Client: The target is an antibiotic biosynthesis monooxygenase from a Betaproteobacteria bacterium.

Target sequence: MIIFSLSVVVPKSRRGDLLHTVGALLGPTRVVPGCTGCRLYTDYENLNAFTLVEEWTSQAALDQHLASDAYKTLVGAIELSAEPPRVQFDTVAERAGLEVFAAARR

Starting minibinder sequence: MSEEEELEEIKRLLWERYAELKRVKYSLKRFVRENPGMDPELRKEFERILDILIDLMFFFISRYFEVSRRLDEEERRERR

Here is the predicted structure of the unmutated complex.
């Protein structure tokens, strides 16, 4: 499983543009084959900072998505950024749930 | 200099060129907007320059994504 993350910090005056640009991507992305999640977050301590997080079953599925029209939307979001964007790709080796809390108490 | 350090430096360079081009693009757009009576032929040339700037910005940001992918691959290889 691959996690793609894009973080941008936009000027206060451009927050609406960012929400419109990236918001329009969320629904279509969720239905792309291989996508298991797509969410846009704001930073509680900086309302001008936004992070798009996408979860993909494989690198091939993510690569196909990034080769599509979605790339234009991502580039548009980066154009609104006042700072270098954080672009990150993580391969998930393990995923665990609430059982970790029980193990830690031992 | 390690390959990871070299890629980080290349990544910074790509963003810096992109940001410079973005500033030039917005400056030129503002100039065209503030001079609606300029010679139509001159305005056509400025609009052509704006198209070129957009293409260059696209090339630089595309390389920024590619370098970011390589850095993530290098980091994953080191953690395995």
């Amino acid at each position: 499983m691959i996690i793609f993350s894009l973080s941008v910090v936009v000027p206060k005056s451009r927050r609406g543009d960012l929400l419109h640009t990236v918001g329009a991507l969320l629904g279509p992305t969720r239905v792309v084959p291989g996508c298991t999640g797509c969410r846009l977050y704001t930073d509680y301590e900086n309302l001008n900072a936004f992070t798009l997080v996408e979860e993909w079953t494989s690198q091939a599925a993510l690569d196909q998505h990034l080769a599509s029209d979605a790339y234009k939307t991502l580039v548009g979001a980066i154009e609104l950024s006042a700072e270098p964007p954080r672009v990150q790709f993580d391969t998930v080796a393990e995923r665990a749930g609430l059982e970790v809390f029980a193990a830690a108490r031992r | 200099m390690s390959e990871e350090e070299e890629l980080e430096e290349i990544k910074r360079l790509l963003w810096e060129r992109y940001a410079e081009l973005k500033r030039v693009k917005y400056s030129l757009k503002r100039f065209v907007r503030e001079n609606p009576g300029m010679d139509p032929e001159l305005r056509k040339e400025f609009e052509r320059i704006l198209d070129i700037l957009i293409d260059l910005m696209f090339f630089f940001i595309s390389r920024y994504f590619e370098v970011s992918r390589r850095l993530d691959e290098e980091e994953r290889r080191e953690r395995r």

Consultant: All the structures and binding effects here are computed estimates, and none has been tested experimentally.

Client: If we swap the binder's Lys22 to Gln, is the mutant a poorer binder than the starting design?

Consultant: Yes, it is predicted to be poorer. The swap removes a positive charge from the first helix, but neither version docks convincingly, so contacts cannot explain the drop. The starting design remains our reference.

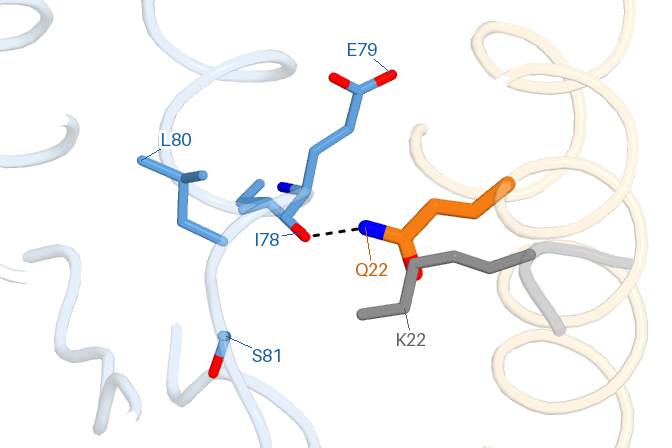
Lys22 to Gln near target Ile78 to Ser81, with the old side chain gray, the new one orange and target residues blue. The close-ups each come from a single predicted structure, whose polar contacts are dashed; a bond that most other predictions lack is treated as absent in the text.

Client: Should Ser68 to Phe, Arg69 to Ile and Asp72 to Gly together be considered a downgrade?

Consultant: Yes, a predicted downgrade. Polar residues on the second helix give way to hydrophobic ones and a helix-weakening glycine. The placement on the target stays uncertain, so the cause is unclear.

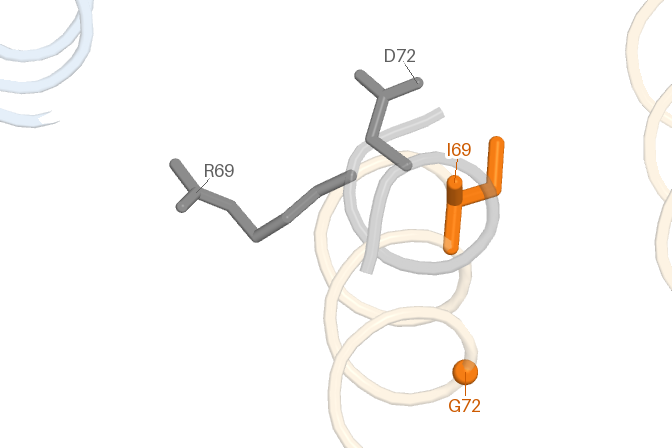
Arg69 to Ile and Asp72 to Gly, with the old binder laid onto the new pose and no target residue close enough to draw.

Client: How do Tyr26 to Arg, Tyr64 to Met and Asp72 to Leu affect the bound state?

Consultant: The modelled bound state is destabilised. The binder gives up aromatic rings on both helices, but there is still no dependable interface to interpret.

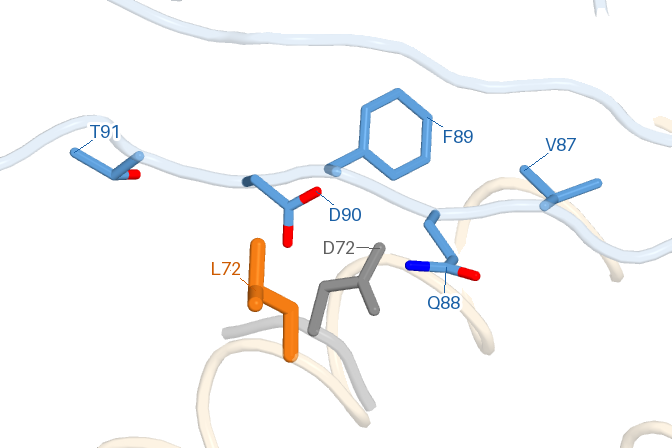
Asp72 to Leu beside target Val87 to Thr91.

Client: I'm worried Ile61 to Met might wreck binding. Should I be?

Consultant: No, it is predicted to enhance binding greatly. The binder now settles into a defined position, with Met61 on its second helix resting against target Ile78 and Pro85. Methionine is unbranched and flexible, so it probably fits this hydrophobic patch in a way isoleucine cannot. This mutant becomes the reference.

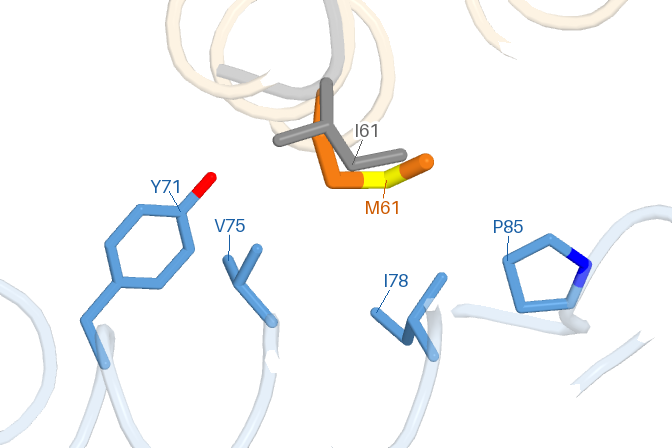
Ile61 to Met among target Tyr71, Val75, Ile78 and Pro85.

Client: Do Lys22 to Arg, Phe65 to Met and Ser68 to Ala make a poorer binder than that reference?

Consultant: Yes, predicted binding is poorer. The swapped positions keep their partners, including target Phe4, Tyr71, Ile78 and Val87 around position 65. Elsewhere, binder Arg76 gains a hydrogen bond to the target's Phe89 backbone, but binder Phe58 loses target Tyr71 and binder Tyr64 loses target Val87. Methionine may fill the hydrophobic site less well than a ring, though no swap is isolated.

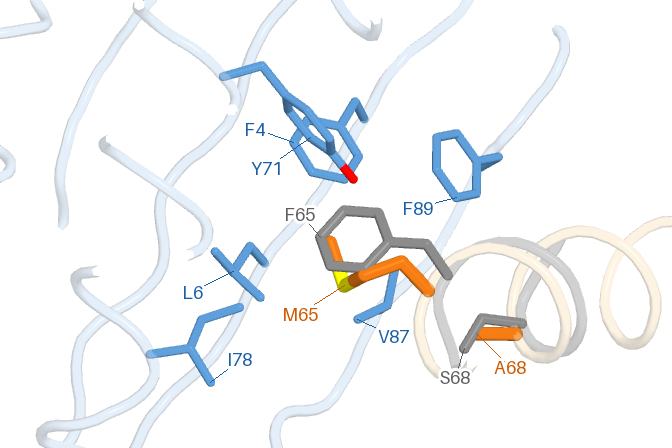
Phe65 to Met and Ser68 to Ala near target Phe4, Tyr71, Ile78 and Val87.

Client: Would Met57 to Leu count as a downgrade?

Consultant: Yes, a large one in the predictions. Met57, on the second helix, lies against target Glu79, whereas leucine only grazes it. A charged residue still offers carbon atoms to lean on, and the longer methionine seems to reach them more easily.

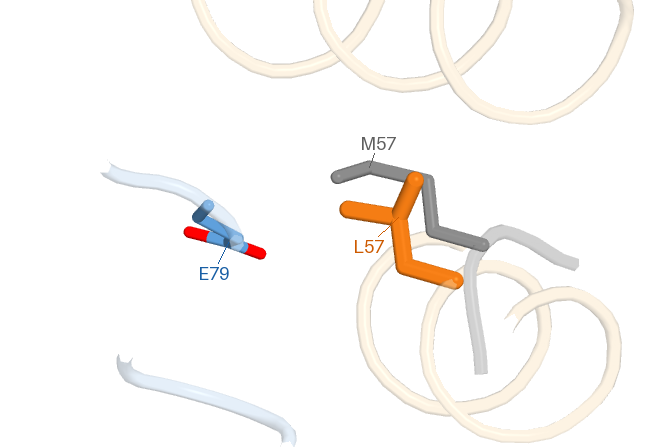
Met57 to Leu beside target Glu79.

Client: What does Tyr26 to Arg alone do to the bound state?

Consultant: It is predicted to destabilise it severely. Tyr26, on the first helix, both hydrogen-bonds to target Glu79 and nestles against it. With arginine, the binder no longer docks reliably. An opposite charge looks attractive, but apparently cannot replace a rigid ring with a well-placed hydroxyl.

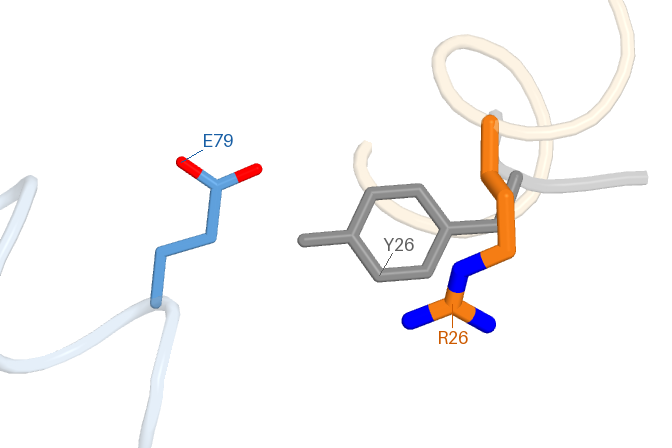
Tyr26 to Arg beside target Glu79.

Client: Should I worry about combining Tyr26 to Phe, Asp72 to Ala and Arg76 to Met?

Consultant: Yes, binding is predicted to worsen. Phe26 lacks the hydroxyl and has no lasting hold on target Glu79. Ala72 still touches target Phe89, but loses aspartate's hydrogen bond to that backbone and its contact with target Gln88. Binder Phe58 also leaves target Tyr71. New contacts from Met76 to target Thr91 and binder Phe65 to target Leu6 apparently do not compensate.

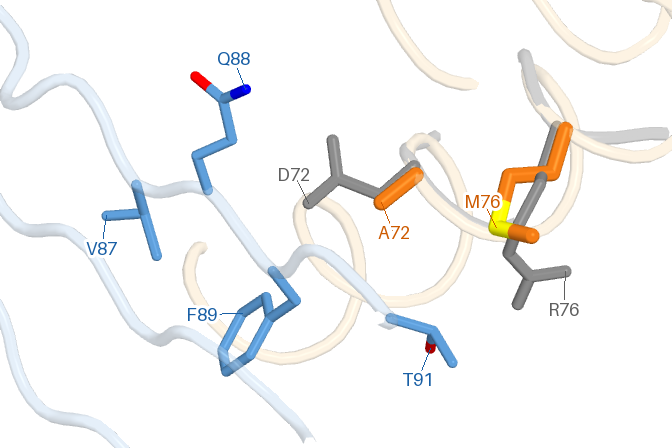
Asp72 to Ala and Arg76 to Met beside target Val87, Gln88, Phe89 and Thr91.

Client: Is the mutant with Lys22 to Arg, Ser62 to Thr and Asp72 to Ser a poorer binder?

Consultant: No, it is predicted to bind better, and it becomes the reference. Each swap preserves hydrogen bonding: Arg22 to the backbone of target Glu79 and Ser81, Thr62 to target Tyr71, and Ser72 to the backbone of target Phe89, though it no longer leans on target Gln88. Binder Tyr18 gains target Ile78, while Met61 loses target Pro85. The fit may be subtly better, but no single swap can take the credit.

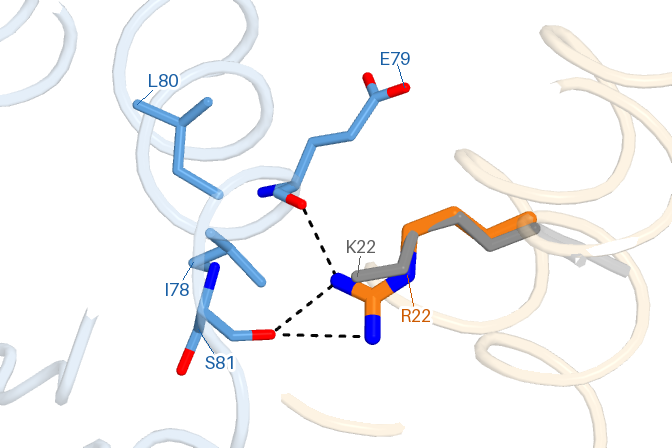
Lys22 to Arg beside target Ile78, Glu79, Leu80 and Ser81.

Client: Is Met61 to Phe a step down from there?

Consultant: Yes, a steep predicted step down. The ring keeps target Ile78 and adds Val75, and binder Phe65 gains target Leu66 and Phe89. However, binder Arg22 and Met57 stop resting against target Glu79, and binder Phe58 loses target Lys72. The rigid ring probably shifts its neighbours out of place.

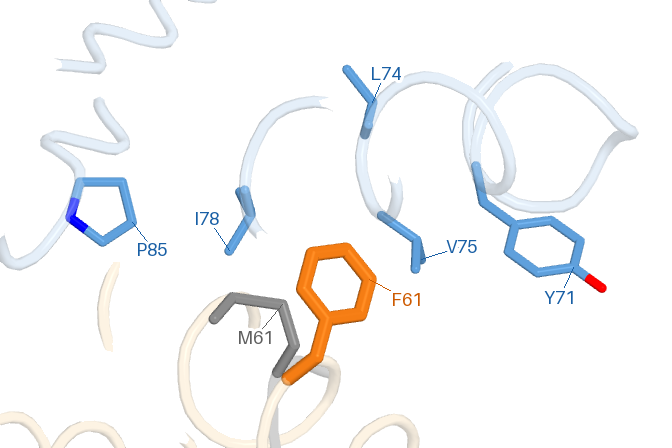
Met61 to Phe among target Tyr71, Leu74, Val75, Ile78 and Pro85.

Client: How does Met57 to Leu affect the bound state in the current reference?

Consultant: The computed bound state is destabilised, though less sharply than before. Leucine again makes only glancing contact with target Glu79, and binder Tyr18 loses target Ile78. Methionine still seems to fit this spot better.

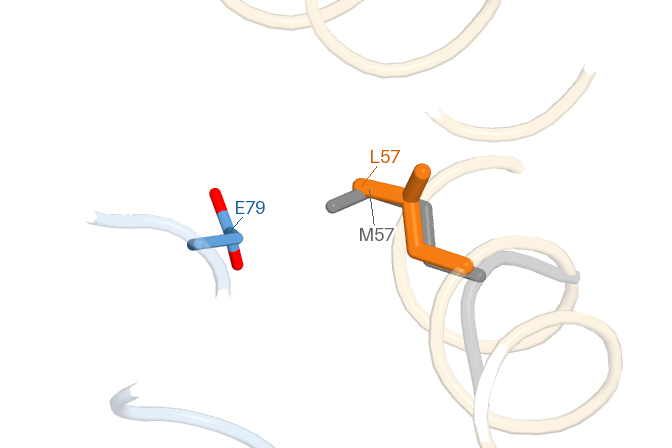
Met57 to Leu next to target Glu79.

Client: Could Phe58 to Ile, Tyr64 to Phe and Arg69 to Gln hurt binding?

Consultant: Yes, they are expected to weaken it. Phe58 covers target Tyr71, Lys72 and Val75, while isoleucine just brushes Tyr71. Phe64 stays against target Pro85 and Val87 but cannot hydrogen-bond to the Pro85 backbone. Gln69 keeps target Phe89 but loses Gln59 and the salt bridge to Asp63. Binder Tyr18 also slips off target Ile78. Any of these losses could contribute.

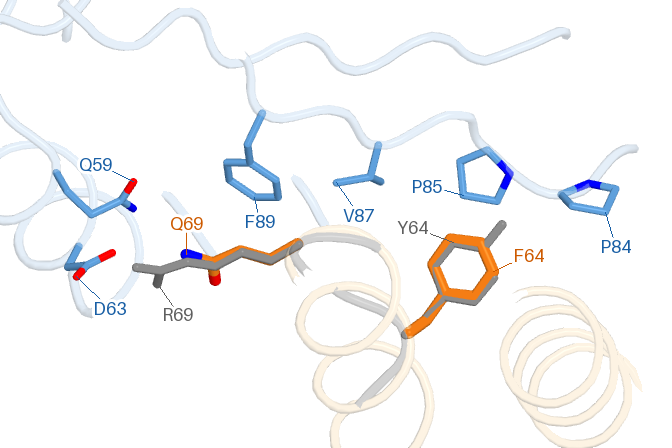
Tyr64 to Phe and Arg69 to Gln near target Gln59, Asp63, Pro85, Val87 and Phe89.

Client: Do Met57 to Ile, Phe58 to Met and Ser72 to Ala give a poorer binder?

Consultant: Yes, far poorer by prediction, with no trustworthy docking. The swaps remove the long side chain against target Glu79, the ring over target Tyr71, Lys72 and Val75, and the hydroxyl beside target Phe89. Weakening separate parts of the interface at once may be too much.

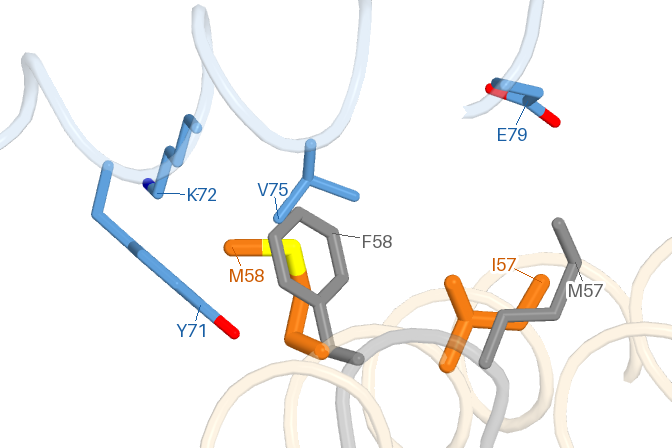
Phe58 to Met and Met57 to Ile near target Tyr71, Lys72, Val75 and Glu79.

Client: Would you call Arg22 to Ile, Phe58 to Trp and Arg69 to Asn a downgrade?

Consultant: Yes, a major predicted downgrade, and the binder sits differently. Ile22 touches target Glu79 without arginine's backbone hydrogen bonds, and Asn69 has no consistent partner. Trp58 lands on another patch, made of target Val10, Arg14, Asp17, Leu18 and Leu80. Lost polar anchors, the larger ring or both could drive the move.

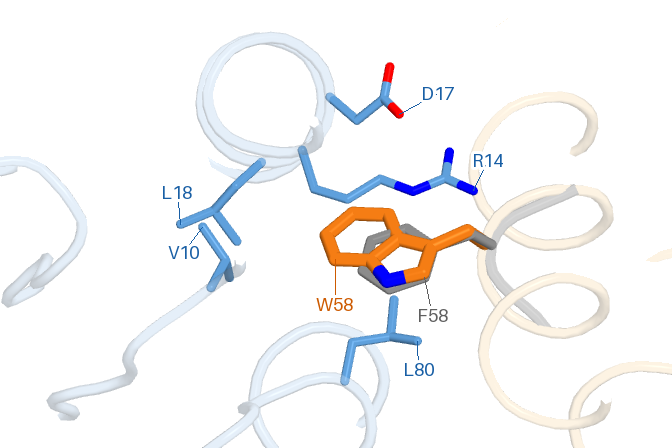
Phe58 to Trp near target Val10, Arg14, Asp17, Leu18 and Leu80, with the old binder laid onto the new pose.

Client: What happens to the bound state with Arg22 to Asp, Met57 to Arg and Arg69 to Ser?

Consultant: It is strongly destabilised in the model, and the binder's placement becomes uncertain. Asp22 would bring a negative charge near target Glu79, Arg57 replaces a nonpolar contact with that residue, and Ser69 cannot form the salt bridge to target Asp63. All are plausible causes.

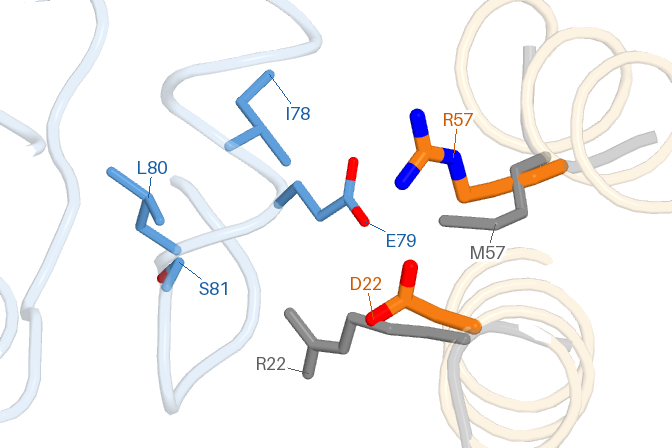
Arg22 to Asp and Met57 to Arg near target Ile78 to Ser81, with the mutant laid onto the reference's pose.

Client: I'm uneasy about Tyr18 to Leu, Tyr26 to His and Met61 to Ile. Should I be?

Consultant: Yes, predicted binding falls sharply, and no clear binding mode survives. Tyr18 and Met61 both rest on target Ile78, and Tyr26 holds target Glu79. Restoring Ile61 is a natural suspect, since it undoes the swap that first settled the binder, but the others may contribute.

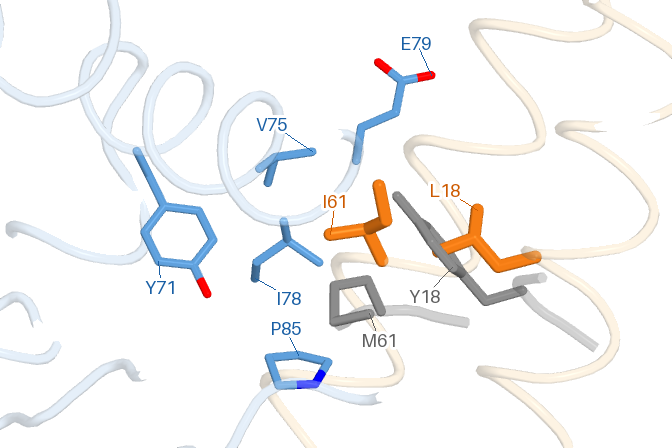
Met61 to Ile and Tyr18 to Leu near target Tyr71, Val75, Ile78, Glu79 and Pro85.

Client: Is the mutant with Tyr18 to Phe, Arg23 to Ala and Ser68 to Ala a poorer binder?

Consultant: No, it is a better one in the predictions, and becomes the reference. Tyr18 touches target Ile78, whereas Phe18 also reaches Val75 and Glu79, perhaps sitting closer without the hydroxyl. Position 23 has no regular target contact either way, and Ala68 stays against target Val87. Both alanines may support their helices, so the credit cannot be assigned to Phe18 alone.

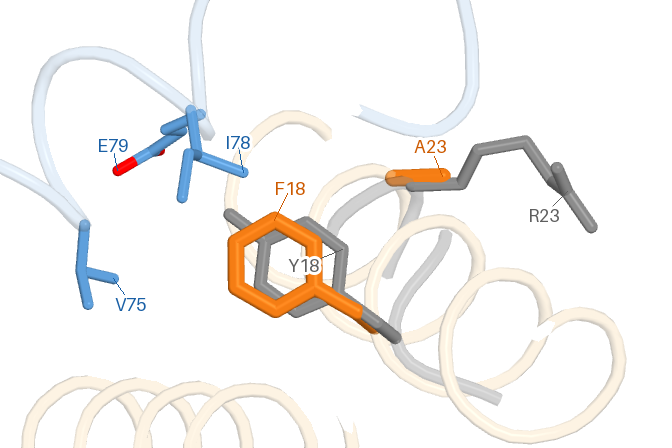
Tyr18 to Phe and Arg23 to Ala near target Val75, Ile78 and Glu79.

Client: Should Ser27 to Pro, Ile54 to Ser and Phe59 to Ala be considered a downgrade?

Consultant: Yes, a predicted downgrade. None of these positions holds onto the target before or after, so contacts do not explain it. Proline may disrupt the first helix, and trimming hydrophobic side chains from the second may loosen the binder's fold.

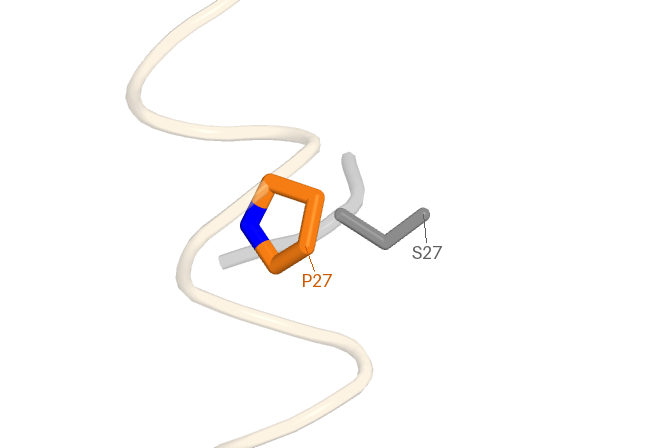
Ser27 to Pro, with no target residue close enough to draw.

Client: How would you characterise the impact of Met57 to Leu, Phe58 to Thr and Glu66 to Arg?

Consultant: The predicted bound state is destabilised. Leu57 does rest against target Glu79 here, but Thr58 keeps only target Tyr71, losing Lys72 and Val75. Position 66 stays out of steady contact. Binder Tyr26 gains a hydrogen bond to the target's Glu79 backbone, and Met61 gains target Pro85 and a backbone hydrogen bond to target Tyr71. These apparently cannot offset the losses, most visibly the ring at 58.

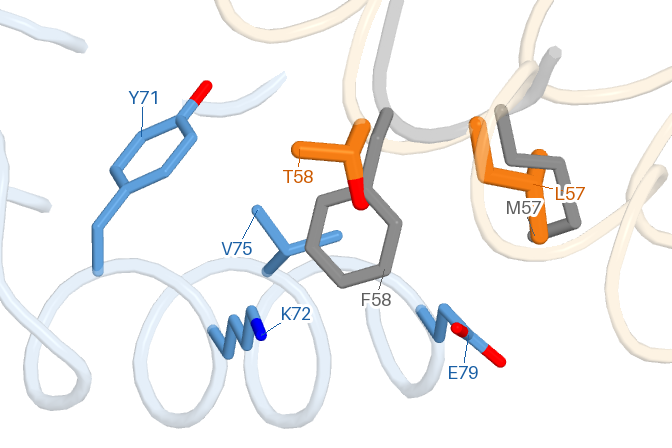
Phe58 to Thr and Met57 to Leu near target Tyr71, Lys72, Val75 and Glu79.

Client: Which design comes out best overall?

Consultant: The one carrying Tyr18 to Phe, Lys22 to Arg, Arg23 to Ala, Ile61 to Met, Ser62 to Thr, Ser68 to Ala and Asp72 to Ser. It is predicted to bind far better than the start, with a confidently modelled interface.

Final sequence: MSEEEELEEIKRLLWERFAELRAVKYSLKRFVRENPGMDPELRKEFERILDILIDLMFFFMTRYFEVARRLSEEERRERR

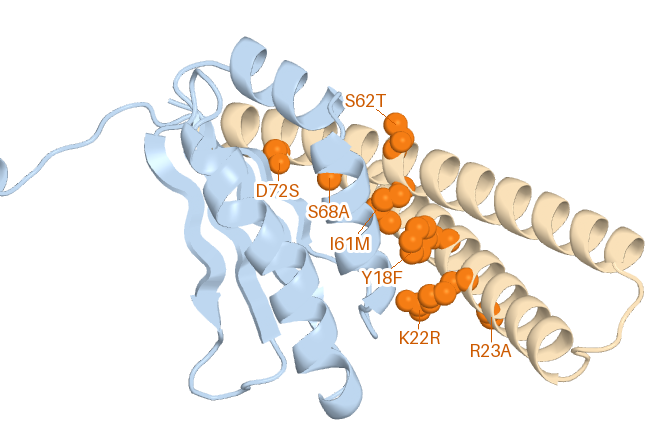
The whole final complex, with the target pale blue, the binder pale orange and side chains that differ from the start as orange spheres.

Client: So what does this target want from a binder?

Consultant: The predictions favor a hydrophobic centre against target Tyr71, Val75 and Ile78, supplied by flexible Met61 and the rings of Phe18, Phe58 and Phe65. Met61 has the clearest support. Around target Glu79, they favor the long Met57, the ring and hydroxyl of Tyr26, Arg22 bonding to the backbone, and a salt bridge from Lys25.

Further along, binder Trp15 covers the target's Ser81 to Pro85 loop, Tyr64 bonds to the target's Pro85 backbone, and small Ala68 meets target Val87. Polar anchors complete the interface: Thr62 to target Tyr71, Arg69 to target Asp63, Ser72 to the target's Phe89 backbone, and Glu75 to target Gln88. Trp15, Lys25 and Glu75 are never varied, so their importance is inferred from contacts alone.

Single swaps argue against isoleucine or phenylalanine at 61, leucine at 57 and arginine at 26. Combined swaps suggest, less firmly, avoiding replacements for Phe58, Phe65 or Arg69, the loss of hydroxyls that make hydrogen bonds, and proline within a helix.